Engineer: The target is lysozyme from Lactococcus, possibly just one domain of it: MKVGTKGLNLIKEYEGCRLTAYDIGDGMITIGWGHAESKSSTSLVAGVTTWSQAKADAQLVSDLVSYENAVSGFFTRSFNQSQFDALVSFAYNLGGGVFDKYGWSRTASDSWICSQMILYV

The starting nanobody, numbered sequentially along its chain, is: QVQLQESGGGSVQAGGSLKLSCAASGRTFRILQMGWFRQAPGQDREFVATIFRVGIALYADSVKGRFTISRDNAKNTGYLQMNSLKPEDTAVYYCAANRLDKGRGEDREVYWGQGTQVTVSS

The two are predicted to dock like this:
Amino acid sequence: MKVGTKGLNLIKEYEGCRLTAYDIGDGMITIGWGHAESKSSTSLVAGVTTWSQAKADAQLVSDLVSYENAVSGFFTRSFNQSQFDALVSFAYNLGGGVFDKYGWSRTASDSWICSQMILYV
Amino acid sequence: QVQLQESGGGSVQAGGSLKLSCAASGRTFRILQMGWFRQAPGQDREFVATIFRVGIALYADSVKGRFTISRDNAKNTGYLQMNSLKPEDTAVYYCAANRLDKGRGEDREVYWGQGTQVTVSS
Repeated sequence: MKVGTKGLNLIKEYEGCRLTAYDIGDGMITIGWGHAESKSSTSLVAGVTTWSQAKADAQLVSDLVSYENAVSGFFTRSFNQSQFDALVSFAYNLGGGVFDKYGWSRTASDSWICSQMILYV
Repeated sequence: QVQLQESGGGSVQAGGSLKLSCAASGRTFRILQMGWFRQAPGQDREFVATIFRVGIALYADSVKGRFTISRDNAKNTGYLQMNSLKPEDTAVYYCAANRLDKGRGEDREVYWGQGTQVTVSS
């Protein structure tokens, strides 16, 4: 299952988009909607590499695949598009391992999931 | 800090309707998610509905098709339209809201209203 347009917009509410690569000293070079690559293996150059807006948007869709897989791979129940988009945004914000880290059930109810997404901060 | 003020609670007969409001005031910032929880006497607080700033809405199974959550982003106000009310919907309804904190931290702030009573008579 893939994130829809509303889900992409939700994720973008979290991230600012920068079209010139930058370095905040965390060992990564970052560009676009929070796309990051390790300094030791990246061709990105802080202050030099630039992307078009279209490239940044396409990269976000590509980066989301691992988070979509994290949601789909963890849960053994189905979700509608709104539920899936919200869960991928949650995983994107907190990391792809969030469900294991906090001991979620693979069959957690809609109510429990929704309460965790609003309350678990 | 943000303060949440709920309104619209009251008493109605089964099958009736109520519309709850939750107005956010105080510090100016983006409220990314608003929601409603409820608590009946002797029971745990339970999730009812939530809405994200972008319009994604999620519901508890017990209220799907009967309740509609909405928000007006310009007013920082959320709404819960409750239709086809049942005695089982009797509870104190609490508004909750969070804002997206900076970065990907776990420092999301959650704000709560004081609650508004909803009573549904058979």

Analyst: All the structures and binding effects discussed here are computed predictions rather than measurements.

Engineer: What happens in the first trial, with R53F in the nanobody's CDR2?

Analyst: It is expected to reduce affinity sharply. R53 forms a salt bridge with the target's E13, whereas phenylalanine only rests against that residue, and the binder's V54 loses its E13 contact too. The likely cost is leaving a carboxylate beside a ring that cannot donate a hydrogen bond.

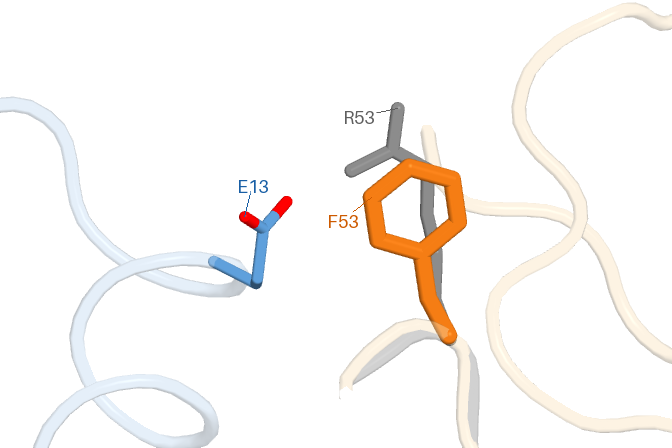
R53F beside the target's E13, with the old side chain in gray, the new one in orange and target residues in blue. Only one of the repeated predictions is pictured each time, with dashes for its possible hydrogen bonds; the text follows the consensus of the predictions, so the two can differ.

Engineer: What about Q33P in CDR1?

Analyst: That comes out far behind in the prediction. Q33 lies against the target's I118, but the proline variant cannot be placed reliably, so its contacts are unknown. Proline restricts the backbone and removes its NH group, which may distort this part of the binder.

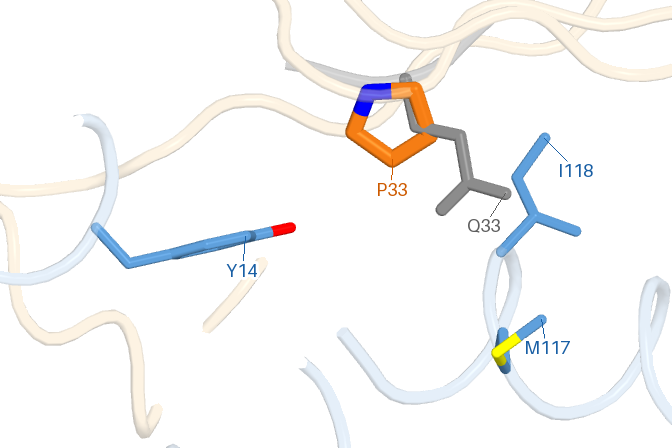
Q33P with the target's Y14, M117 and I118.

Engineer: And the next position along, M34Q?

Analyst: It is expected to reduce affinity. Both side chains only graze the target's I118, and the binder's R53 gains some contact with E13, so the contacts don't explain the loss. This position usually faces the nanobody's core, where a polar amide may fit poorly.

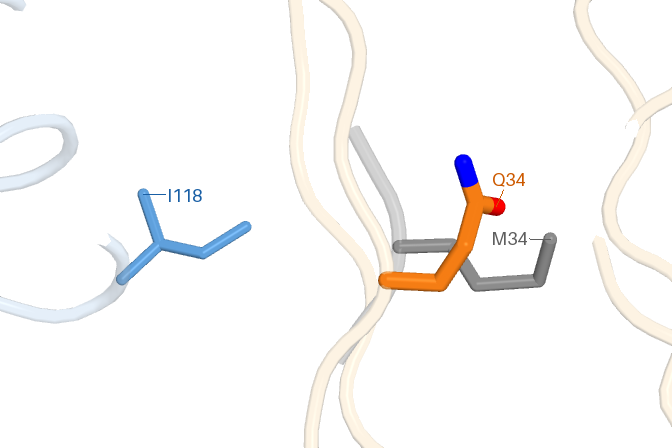
M34Q near the target's I118.

Engineer: How does R53L fare?

Analyst: The prediction puts it far behind, with no dependable binding pose. Leucine cannot recreate the salt bridge to the target's E13. Together with the phenylalanine result, this suggests that a hydrophobic side chain is a poor neighbor for that glutamate.

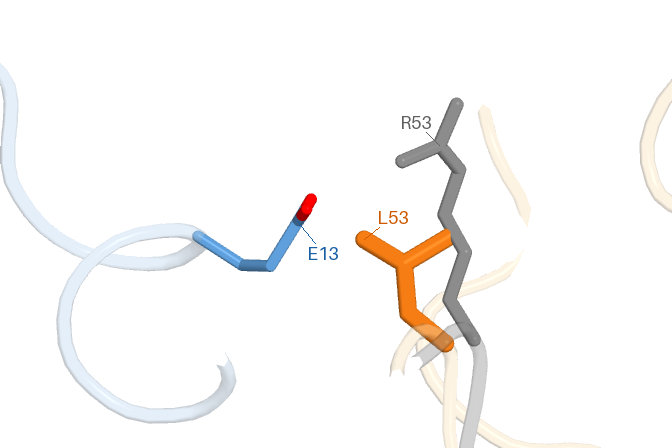
R53L beside the target's E13, with the variant laid onto the earlier design's pose.

Engineer: Suppose L100N and R108S go into CDR3 together.

Analyst: The pair comes out behind in the prediction. N100 still meets the target's Y14, though with less nonpolar surface than leucine offers. R108 hydrogen-bonds to the backbone of the target's M117 and leans on V121, while serine loses the bond and only brushes V121. Either replacement could be responsible.

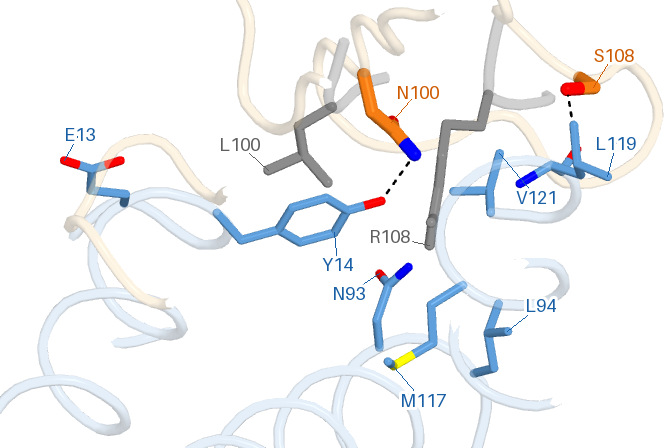
L100N and R108S with nearby target residues, including Y14, M117 and V121.

Engineer: What does R53D with L100Y do?

Analyst: A large drop in affinity is expected. Aspartate swaps the salt bridge for a negative charge close to the target's E13, while Y100 keeps the contact with Y14. The binder's V54 also loses touch with E13, and its I56 with L10. Charge repulsion is a plausible cause, but this trial cannot separate the two replacements.

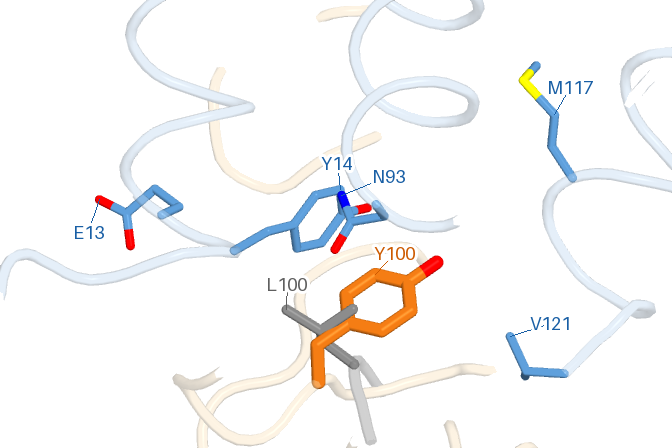
L100Y with nearby target residues, including E13, Y14 and N93.

Engineer: What about L58F in CDR2?

Analyst: It is expected to reduce affinity. L58 sits against the target's S82, Q83 and C114. Phenylalanine keeps all three and reaches A86, but the binder's I56 comes away from L10 and S82. The bulkier ring may gain its contact at a neighbor's expense.

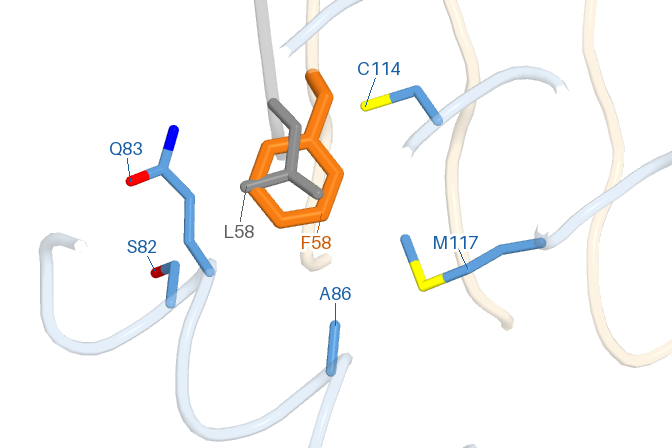
L58F with the target's S82, Q83, A86, C114 and M117.

Engineer: How does R53S compare?

Analyst: It comes out ahead in the prediction. Serine replaces the salt bridge with a hydrogen bond to the target's E13, although the binder's I56 loses contact with L10. The variants at this position suggest that donating a hydrogen bond matters more than carrying a positive charge, and serine may do so with less flexibility to give up than arginine. R53S is carried forward in the best design so far.

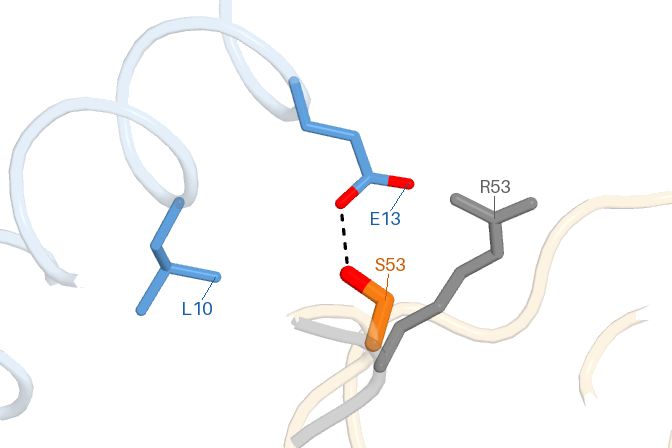
R53S with the target's L10 and E13.

Engineer: With S53 in place, what does Q33P do?

Analyst: Once more, it is expected to reduce affinity greatly. Glutamine rests on the target's I118, while proline again leaves the pose uncertain. Seeing this in both backgrounds suggests a problem with proline at this position, whichever of the two residues sits at 53.

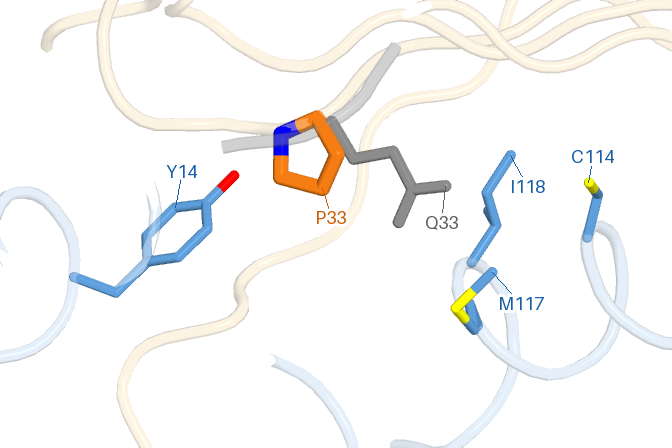
Q33P in the S53 background, with the target's Y14, C114, M117 and I118.

Engineer: And I56T in CDR2?

Analyst: That falls far behind in the prediction. I56 fits against the target's K6 and S82, whereas threonine keeps only a faint contact with K6. It is similarly branched but smaller and more polar, so it probably covers this patch less well, including the lysine's hydrocarbon stem.

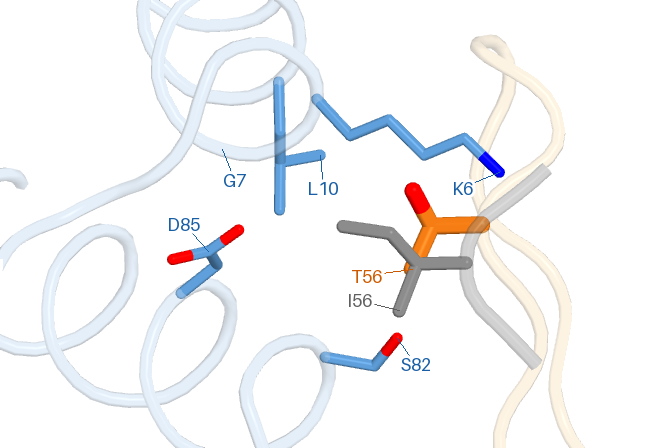
I56T with nearby target residues, including K6, L10 and S82.

Engineer: What about R104T in CDR3?

Analyst: Predicted affinity is essentially unchanged. In this background neither side chain holds a consistent contact with the target. The binder's R108 gains a hydrogen bond to the backbone of the target's Y120, with no evident benefit. The best design so far keeps R104.

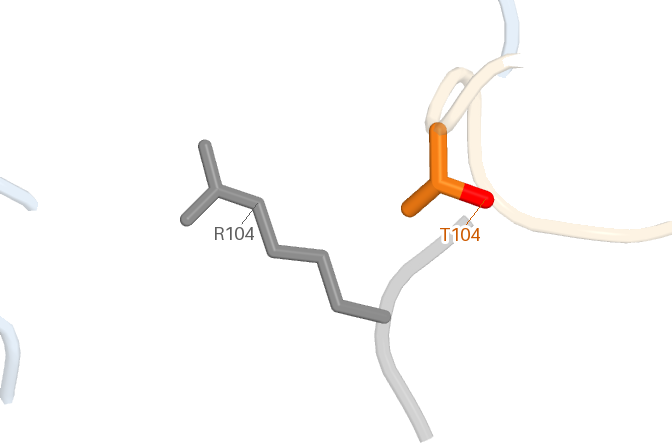
R104T, with the old binder laid onto the new pose and no target residue close enough to be drawn.

Engineer: How does F52Y in CDR2 do?

Analyst: It is expected to enhance affinity. Both rings lie against the target's L10 and A86, so tyrosine preserves the hydrophobic fit. No hydrogen bond to the target appears for the added hydroxyl, and the contacts leave the gain unexplained. Y52 joins S53 in the best design so far.

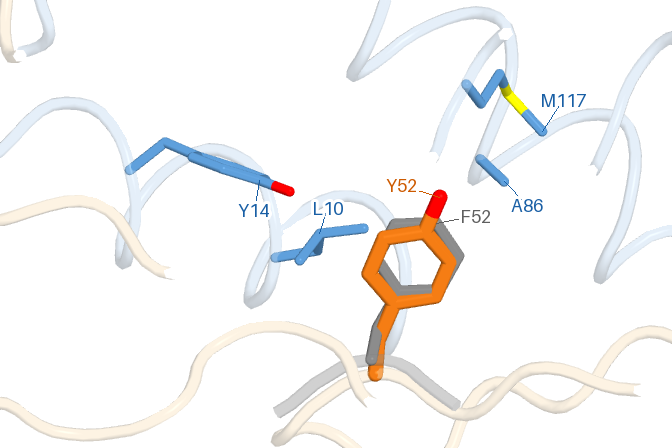
F52Y with the target's L10, Y14, A86 and M117.

Engineer: What happens with L32I in CDR1?

Analyst: The prediction puts it ahead. Leucine contacts the target's Y14, and isoleucine keeps that contact while also reaching E13. The two are the same size, so branching nearer the backbone probably matches this helix surface better. I32 is kept.

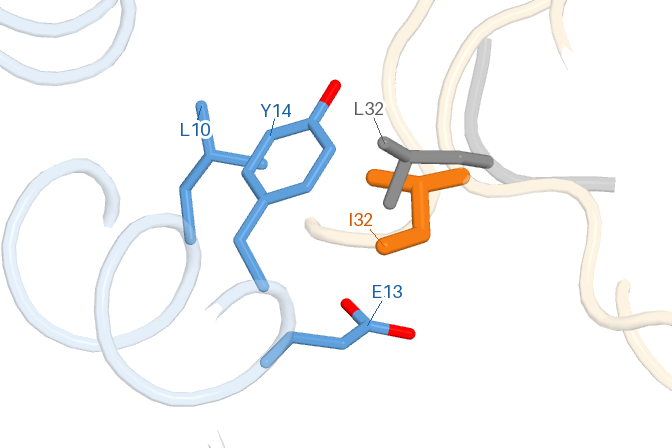
L32I with the target's L10, E13 and Y14.

Engineer: And N98Q together with R108L in CDR3?

Analyst: Together they are expected to enhance affinity. N98 hydrogen-bonds to the backbone of the target's I118. The longer glutamine keeps that bond and adds bonds to Y14 and the M117 backbone. Position 108, where arginine now rests on the target's Y120, switches to a leucine against Y14.

Elsewhere, the binder's Q33 gains a hydrogen bond to the M117 backbone, and its R30 loses a salt bridge with E13. The added bonds and nonpolar contact may outweigh that loss, though neither replacement can be credited alone. Both are carried forward.

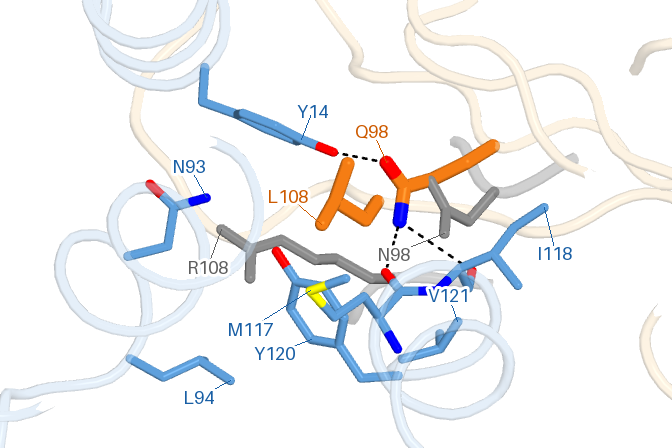
N98Q and R108L with nearby target residues, including Y14, M117, I118 and Y120.

Engineer: What does Q33L do to that design?

Analyst: It comes out behind in the prediction. Leucine keeps the contact with the target's I118 but cannot make glutamine's hydrogen bond to the M117 backbone. The binder's F37, V110 and W112 all lose contact with the target's L119. Its R30 gains a bond to the E13 backbone and its F47 reaches I118, but these apparently don't compensate. Glutamine may help hold this region in position, and it stays.

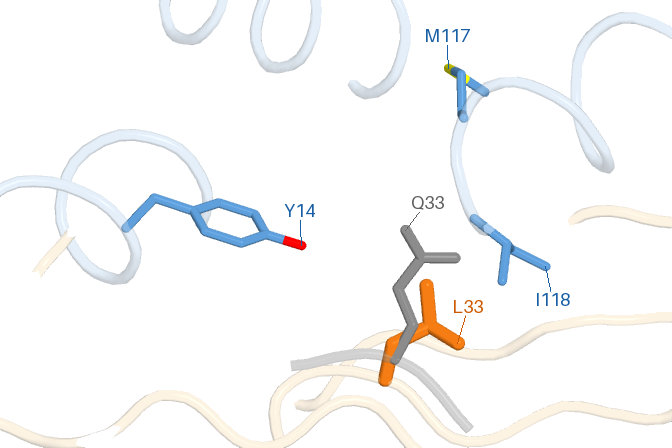
Q33L with the target's Y14, M117 and I118.

Engineer: Which design is best overall?

Analyst: The one combining L32I, F52Y, R53S, N98Q and R108L. It comes out far ahead of the start in the prediction, and its interface is modelled with confidence.

Its sequence is: QVQLQESGGGSVQAGGSLKLSCAASGRTFRIIQMGWFRQAPGQDREFVATIYSVGIALYADSVKGRFTISRDNAKNTGYLQMNSLKPEDTAVYYCAAQRLDKGRGEDLEVYWGQGTQVTVSS

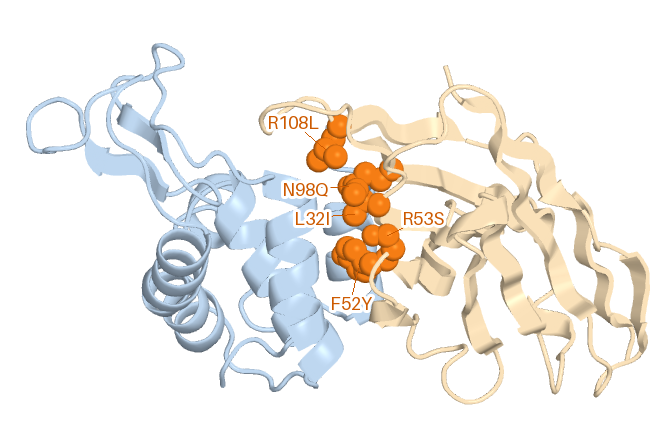
The final complex, with the target in pale blue, the binder in pale orange and the side chains that differ from the start as orange spheres.

Engineer: So what does this target want from a binder?

Analyst: The predictions favor broad hydrophobic contact with well-placed hydrogen bonds. In CDR2, that means tyrosine at 52 over the target's L10 and A86, a small donor such as serine at 53 for E13, and aliphatic side chains at 54, 56 and 58 along the patch formed by K6, N9, L10, S82, Q83 and C114.

Around the target's Y14, they favor the binder's aliphatic I32, L100 and L108, with glutamines at 33 and 98 bonding to the backbone of the target's M117–I118 segment. The binder's F37, F47, V110 and W112 cover the target's helix from S111 to L119, and its K64 pairs with the target's D110, though no trial tests those positions.

The predictions disfavor hydrophobic side chains at binder position 53, and probably acidic ones too, along with proline or leucine at 33, glutamine at 34, threonine at 56 and phenylalanine at 58.